Designing a minibinder against a nucleotidyltransferase

A tyrosine on a loop, followed by two acidic residues, marks this site on the target, a nucleotidyltransferase. The binder is a helical protein of 94 residues. All structures and binding outcomes here come from computation, not measurement.

Target sequence: MQKDPEIYINDILFSIDLIEQYIDGLSFSQFENSFEEQDKILRRLEIIAEAAKKLPEDIRAQNDSIPWKSIIGLRNIITHEYDEVNLEEIWTIVSEHLPETKKQIEAMKSGLSQLT

Starting binder: SLTAEEKLRKYQKRAEKLKKKIKKKVEELEEDPDDDEVYEEIIKLRYKLRRELRKAYKVLKKDPELILKLAEEKGYKYLYRRFGISRYQVRRLQ

Modelled complex:
């Protein structure tokens, strides 16, 4: 079903799952030295921020414990750090912040589930 | 037929040109933050910039003298932020 809010929620969760796969067994030192890993992660963060922005505002408002402003604000970090990416900041987001955000979005998705 | 240094300088020039384009587009986005077309263009330009930096990195990996030269010109922070080449790695070359 096109434009179902769950499409955007699933895009967020799928991208978080991919980031988890990318960083599984990856050290910060390895991340620092790999353009490929950095670019894969950055692309997923771009998708997360965009999907969060496209999610209907009333759904975001109903789930206001989720830090939507911070999630959508990833766009600003990505656009403004265009030639000198703060690798430590990105690593903190994906290794420390995203796991909690994933749990919050999973809980929101369970509350939005509809009968088929 | 290009030397390693000539390749590095070519990729650096291309990267600076892309950086200037991105800076202008970021200024446009700041005036209209919801302009998804400008946002997507910034993302595409950033990808191109990263591609040139990756090419420069491949040259630098093979040429310790160029690493040292670039460190002297631009500093350790520049090498780390753009290429992931740490101050420790540079010091081991000296």
């Amino acid at each position: 079903m096109q434009k179902d809010p769950e499409i955007y929620i699933n895009d967020i969760l799928f991208s978080i799952d991919l980031i988890e796969q990318y960083i599984d067994g990856l050290s910060f030192s390895q991340f620092e030295n790999s353009f490929e890993e950095q670019d894969k992660i950055l692309r997923r963060l771009e998708i997360i921020a965009e999907a969060a922005k496209k999610l209907p505002e009333d759904i975001r408002a109903q789930n206001d414990s989720i830090p939507w402003k911070s999630i959508i604000g990833l766009r600003n970090i990505i656009t403004h750090e265009y030639d000198e990416v703060n690798l430590e900041e990105i690593w903190t987001i994906v290794s420390e912040h995203l796991p909690e955000t994933k749990k919050q979005i999973e809980a929101m998705k369970s509350g939005l589930s509809q009968l088929t | 037929s290009l030397t390693a240094e000539e390749k590095l300088r070519k990729y650096q020039k291309r990267a600076e040109k892309l950086k200037k384009k991105i800076k202008k587009k970021v200024e446009e986005l700041e005036e209209d933050p919801d302009d998804d077309e400008v946002y997507e263009e910034i993302i595409k330009l950033r990808y191109k910039l990263r591609r040139e930096l990756r090419k420069a990195y491949k040259v630098l990996k093979k040429d310790p003298e160029l690493i040292l030269k670039l460190a002297e010109e631009k500093g350790y922070k520049y090498l780390y932020r753009r290429f992931g080449i740490s101050r420790y790695q540079v010091r081991r070359l000296q």

That tyrosine is target Y82. The binder's first helix lies against it, the second runs from target K53 past Y82 to F35, and the fourth reaches target E32, D83 and E84. Each round makes swaps in the parent, the best binder so far.

Round 1. How do E to D at position 40, R to Q at position 46 and R to V at position 50 affect binding?

Result: Very negatively, most likely, so the parent stays. The variant cannot be placed reliably on the target. In the parent's second helix, R46 and R50 form salt bridges with target E46 and D39, while E40 has no lasting partner. Losing an arginine may be responsible, but the swaps cannot be separated.

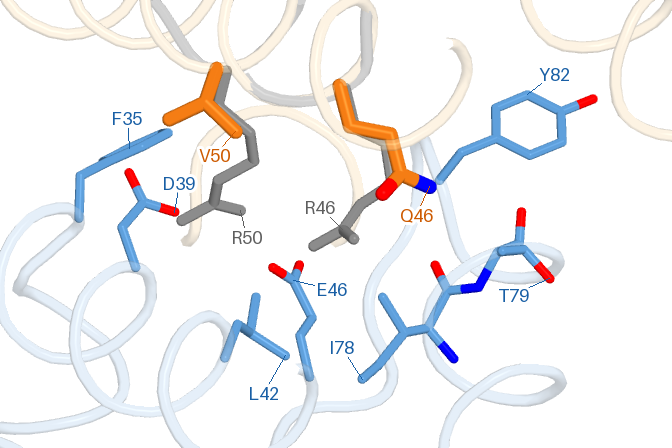
R to Q at position 46 and R to V at position 50, laid onto the parent's pose, with old side chains gray, new ones orange and target residues, including D39 and E46, blue. In every panel, a dashed line is a polar contact in that particular model; a bond that most other predictions lack is treated as absent in the text.

Round 2. Does L to F at position 49 push affinity up or down?

Result: Down, by prediction, and the swap is dropped. The leucine, in the second helix, rests against target Y82 and D83. The phenylalanine holds neither contact, suggesting that the ring does not settle against the loop in this parent.

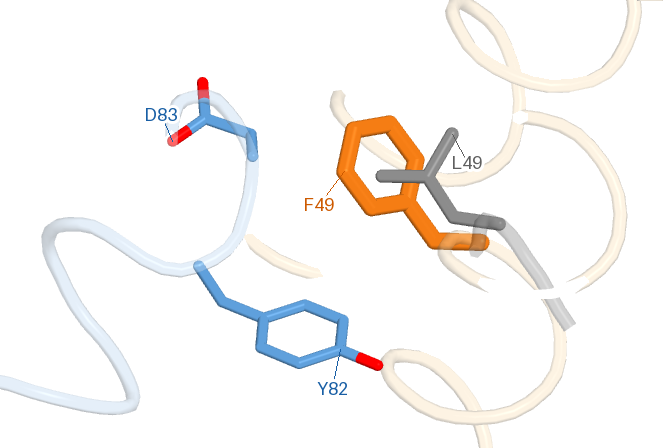
L to F at position 49, with target Y82 and D83.

Round 3. Would the binder bind better or worse after R to V at position 46, Y to F at position 47 and S to T at position 86?

Result: Better, in the model, and all three carry forward. Binder V46 gives up the salt bridge to target E46 but still meets target I78 and Y82. Where binder Y47 only grazes target R43, F47 lies against target D39, L42 and R43. Binder T86, in a loop, just brushes target E32.

Elsewhere, binder Y39 gains a hydrogen bond to target E46, while binder R54 and R82 lose salt bridges. Improved nonpolar packing may outweigh the lost charge pairs, though no single swap can take the credit.

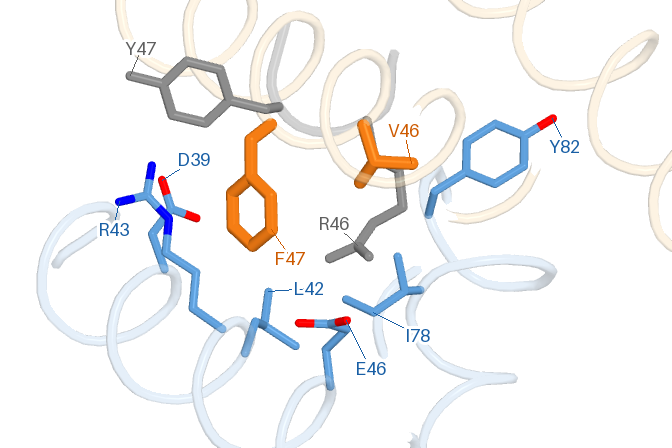
R to V at position 46 and Y to F at position 47, with target L42, R43, E46 and I78.

Round 4. Is a variant with V to L at position 26, F to Y at position 47 and R to N at position 81 worth synthesizing for tighter binding?

Result: No, it is predicted to bind worse. Binder L26 keeps target T79 and H80. Binder Y47 hydrogen-bonds to the backbone of target R43 but leaves target L42, and the neutral N81 cannot keep a salt bridge to target E84. Binder E30 also loses its hydrogen bond to target H80. Any of these losses could contribute.

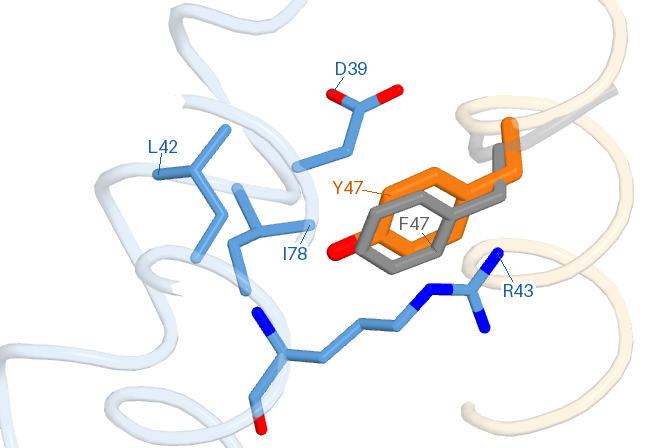
F to Y at position 47, with target D39, L42, R43 and I78.

Round 5. How would you describe the impact of R to Y at position 50?

Result: Strongly negative, the model says, with no dependable binding arrangement. The parent's arginine lies along target F35 and L42, hydrogen-bonds to target Q38 and pairs with target D39. A rigid, neutral ring presumably cannot supply that combination of reach and charge.

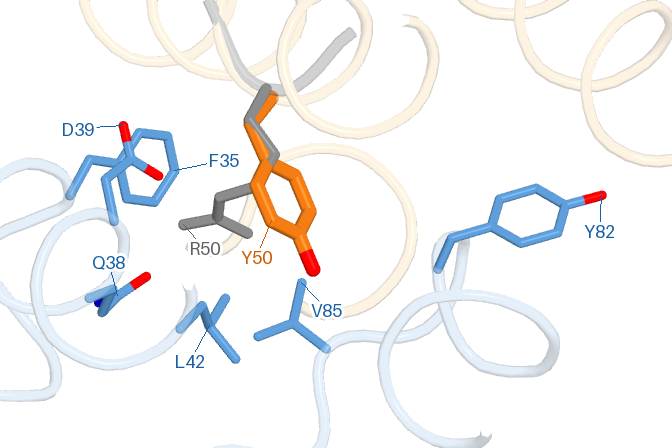
R to Y at position 50, with target F35, Q38, D39 and L42.

Round 6. In your opinion, does I to V at position 43 move affinity up or down?

Result: Up, as computed, and the valine joins the parent. This second-helix residue still sits against target E46 but, one carbon smaller, no longer against target I78. The contacts do not explain the gain.

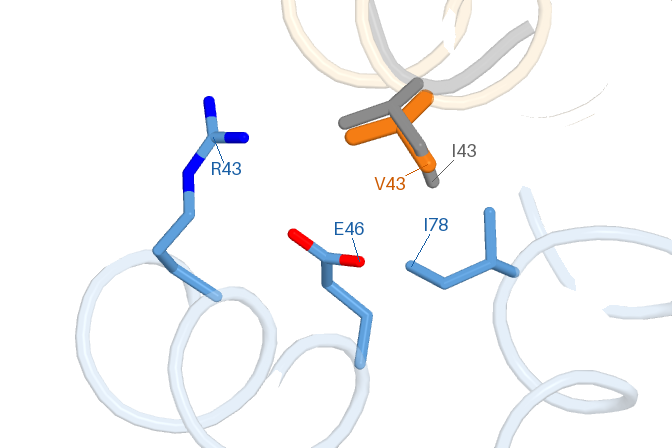
I to V at position 43, with target R43, E46 and I78.

Round 7. Is binding better or worse after P to E at position 33, E to N at position 40 and F to R at position 47?

Result: Much worse, by prediction. Binder positions 33 and 40 have little or no contact either way. Binder R47 gains a salt bridge to target E46, but abandons target D39 and L42 and brings its positive charge near target R43. Repulsion and lost packing are plausible causes.

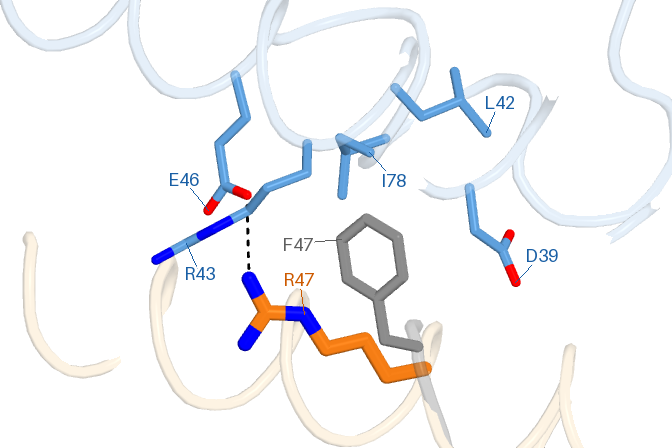
F to R at position 47, with target D39, L42, R43 and E46.

Round 8. If the goal is tighter binding, is D to L at position 36 worth making?

Result: Probably not; modelled binding looks unchanged, and the parent stays. Early in the second helix, the aspartate skims target K53 and K54. Leucine leans on target K54, and binder R81 gains a backbone hydrogen bond with target V85, without evident benefit.

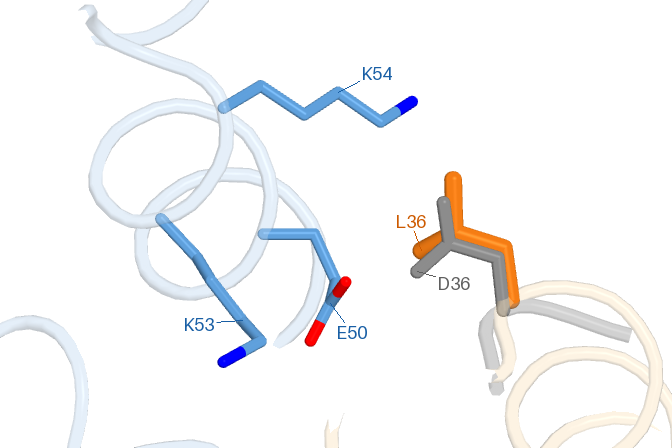
D to L at position 36, with target E50, K53 and K54.

Round 9. What is the impact of I to K at position 22?

Result: Negative, according to the prediction. The first-helix isoleucine rests on target Y82. Lysine instead pairs with target D83 and hydrogen-bonds to the backbone of target T79, while binder V46 also comes off the tyrosine. The new polar contacts apparently do not repay uncovering that ring.

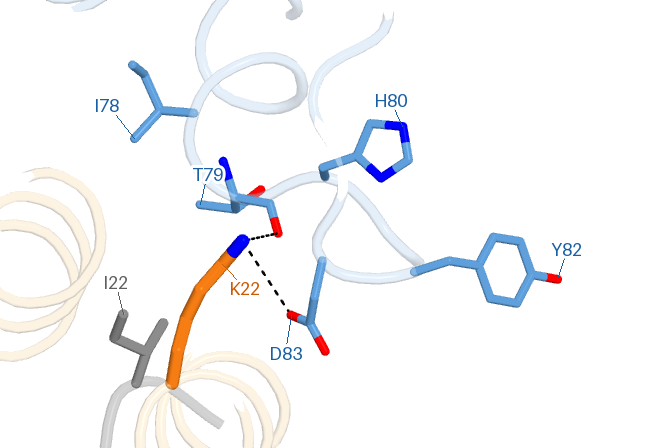
I to K at position 22, with target T79, Y82 and D83.

Round 10. Do E to D at position 30, E to G at position 40 and F to L at position 47 push affinity up or down?

Result: Far down, in the model. None of the new residues holds a contact, so the ring's packing against target D39, L42 and R43 goes unreplaced. Glycine may also loosen the second helix, but the effects are not isolated.

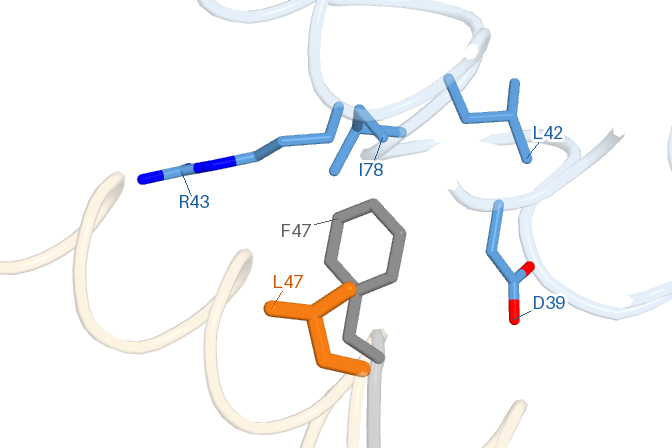
F to L at position 47, with target D39, L42, R43 and I78.

Round 11. Would the current parent bind better or worse after L to F at position 49?

Result: Better, as computed, and the swap is kept. Unlike in round 2, the ring retains the leucine's contacts with target Y82 and D83. Binder V26 gains contact with target H80, binder R54 pairs with target E36, and binder R82 hydrogen-bonds to the backbone of target D83. The swaps adopted in between may let the larger ring seat itself, so an edit's value can depend on its parent.

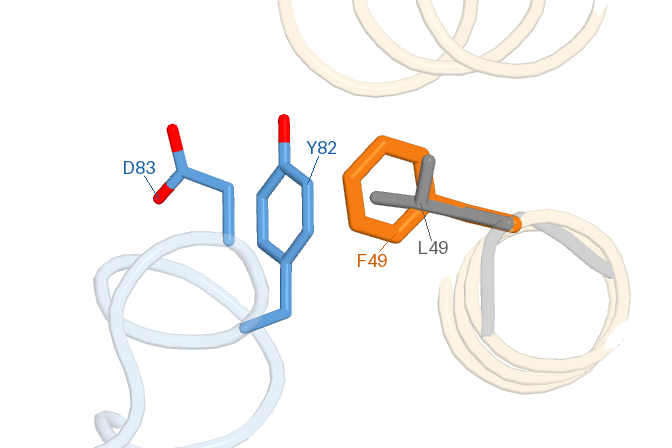
L to F at position 49, with target Y82 and D83.

Round 12. Is E to A at position 40 worth synthesizing for tighter binding?

Result: Probably not; predicted binding is about the same. Neither side chain engages the target steadily, and the glutamate stays.

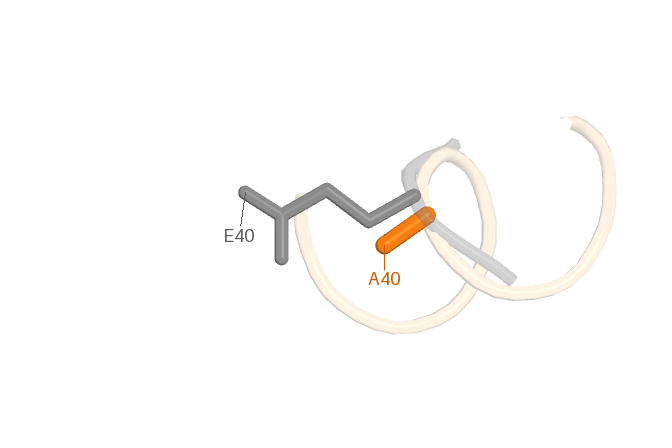
E to A at position 40, with no target residue near enough to draw.

Round 13. How would you describe the effect of P to E at position 33?

Result: Negligible, most likely, and the proline stays. Either residue in this binder loop only grazes target K53 and R75. The links from binder E30 to target H80 and binder R54 to target E36 disappear, suggesting that neither is essential.

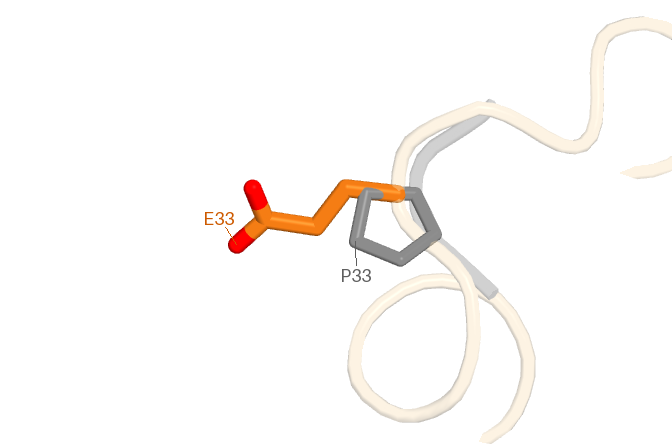
P to E at position 33, with no target residue near enough to draw.

Round 14. Which way do Y to F at position 57, R to K at position 81 and Y to E at position 88 push affinity?

Result: Neither direction, the model suggests, so none is kept. The two conservative swaps preserve their contacts, binder F57 with target F35 and binder K81 with target E84. Binder position 88, in the fifth helix, has no regular partner before or after.

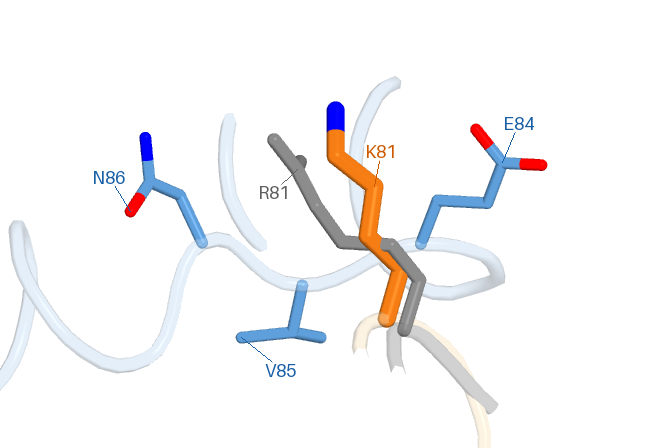
R to K at position 81, with target E84, V85 and N86.

Round 15. Would binding be better or worse after E to D at position 30, R to A at position 51 and K to D at position 77?

Result: Neither; it is expected to be similar, and the parent stands. The shorter binder D30 loses the hydrogen bond to target H80, which again looks dispensable. Binder positions 51 and 77 make no sustained contact.

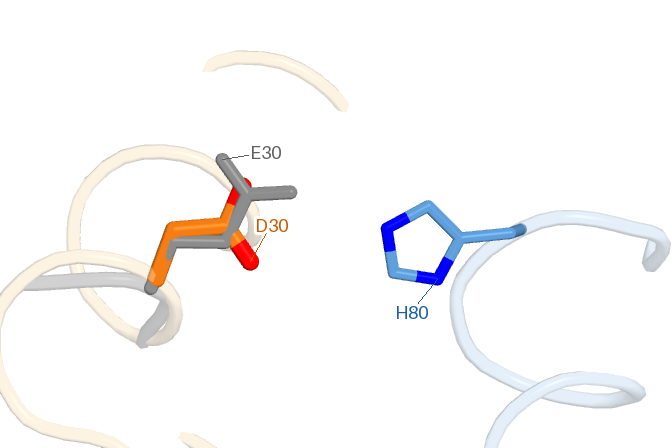
E to D at position 30, with target H80.

Round 16. Is R to L at position 50 worth making for tighter binding?

Result: No, it is predicted to bind far worse. Leucine cannot form the polar bonds to target Q38 and D39, and hardly reaches target L42. Binder F47 also slips off target D39, and binder L53 off target F35, so the arginine may help seat its neighbours.

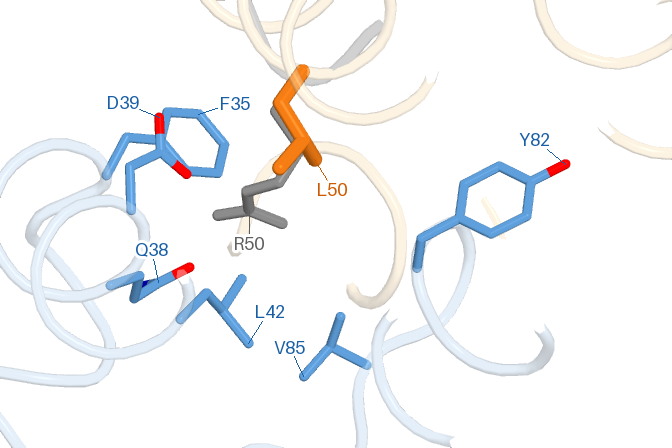
R to L at position 50, with target F35, Q38, D39 and L42.

Round 17. What impact does R to V at position 50 have?

Result: A strongly negative one, by prediction, with no convincing placement on the target. Short, uncharged valine presumably cannot replace the bonds to target Q38 and D39. This swap alone might account for round 1, though that parent differs.

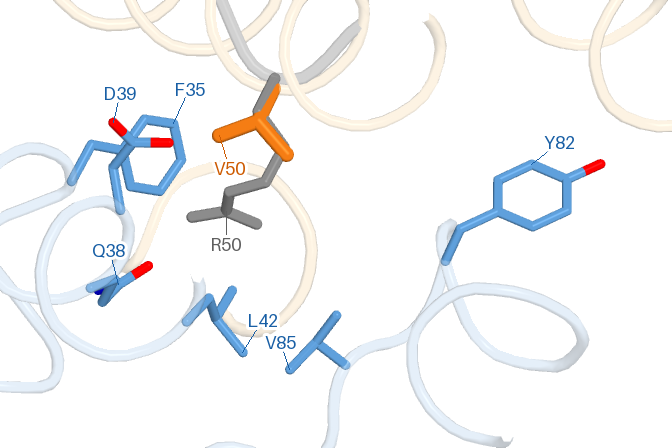
R to V at position 50, with target F35, Q38, D39 and L42.

Round 18. Does affinity go up or down with F to K at position 47, F to L at position 49 and G to K at position 84?

Result: Sharply down, as modelled. Binder K47 loses the ring's hold on target D39, L42, R43 and I78. Binder L49 still meets target Y82 and D83 but undoes round 11, and K84, in a binder loop, rests on target L87. Binder Y39 also loses its hydrogen bond to target E46. Removing either ring could contribute.

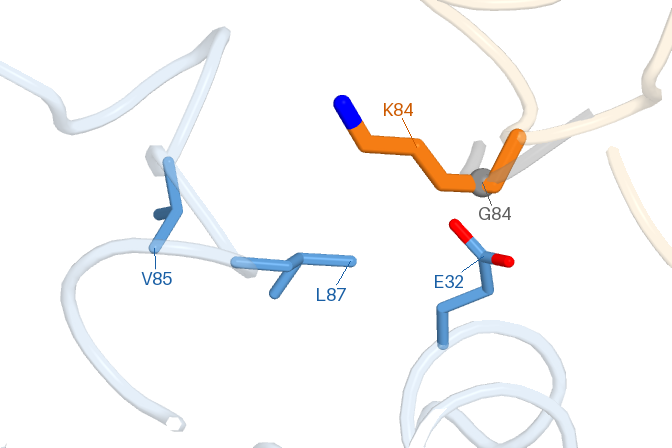
G to K at position 84, with target E32, V85 and L87.

Round 19. Would the binder fare better or worse after V to L at position 26, F to Y at position 47 and R to K at position 50?

Result: Much worse, the prediction indicates. Binder L26 keeps target T79 and H80, but binder Y47 merely skims the phenylalanine's patch. Binder K50, although positive, neither pairs with target D39 nor bonds to target Q38. Charge alone seems insufficient there, though the swaps are not isolated.

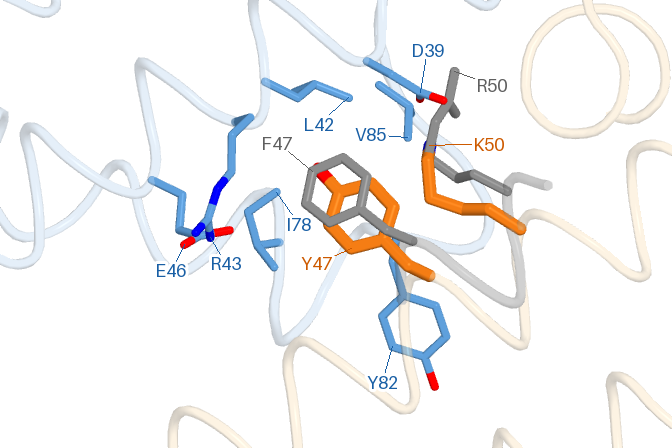
R to K at position 50 and F to Y at position 47, with target D39, L42, R43 and I78.

The best design is the parent made in round 11, carrying V43, V46, F47, F49 and T86. It is predicted to bind far better than the start, with a confidently modelled interface.

Final binder: SLTAEEKLRKYQKRAEKLKKKIKKKVEELEEDPDDDEVYEEIVKLVFKFRRELRKAYKVLKKDPELILKLAEEKGYKYLYRRFGITRYQVRRLQ

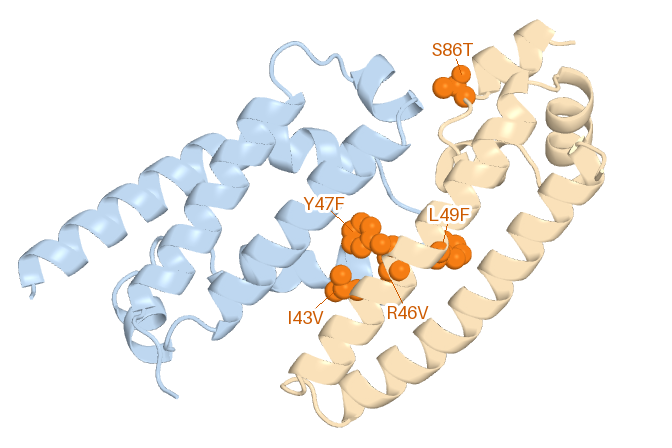
The final complex, with the target pale blue, the binder pale orange and side chains that differ from the start as orange spheres.

What does this target want? The predictions favor, most clearly, arginine at binder position 50, bonding to target Q38 and D39 while lying along target F35 and L42. They also favor phenylalanine at position 47, against target L42, R43 and I78, although that position only ever changes alongside others. Around target Y82 they prefer nonpolar cover from binder I22, V46 and, in the later parent, F49. At binder position 43, valine does better than isoleucine.

The predictions argue against replacing binder R50, against lysine at position 22 and, less certainly, against a positive charge, leucine or tyrosine at position 47. Binder positions 30, 33, 36 and 40 tolerate some swaps, but show no gain from them.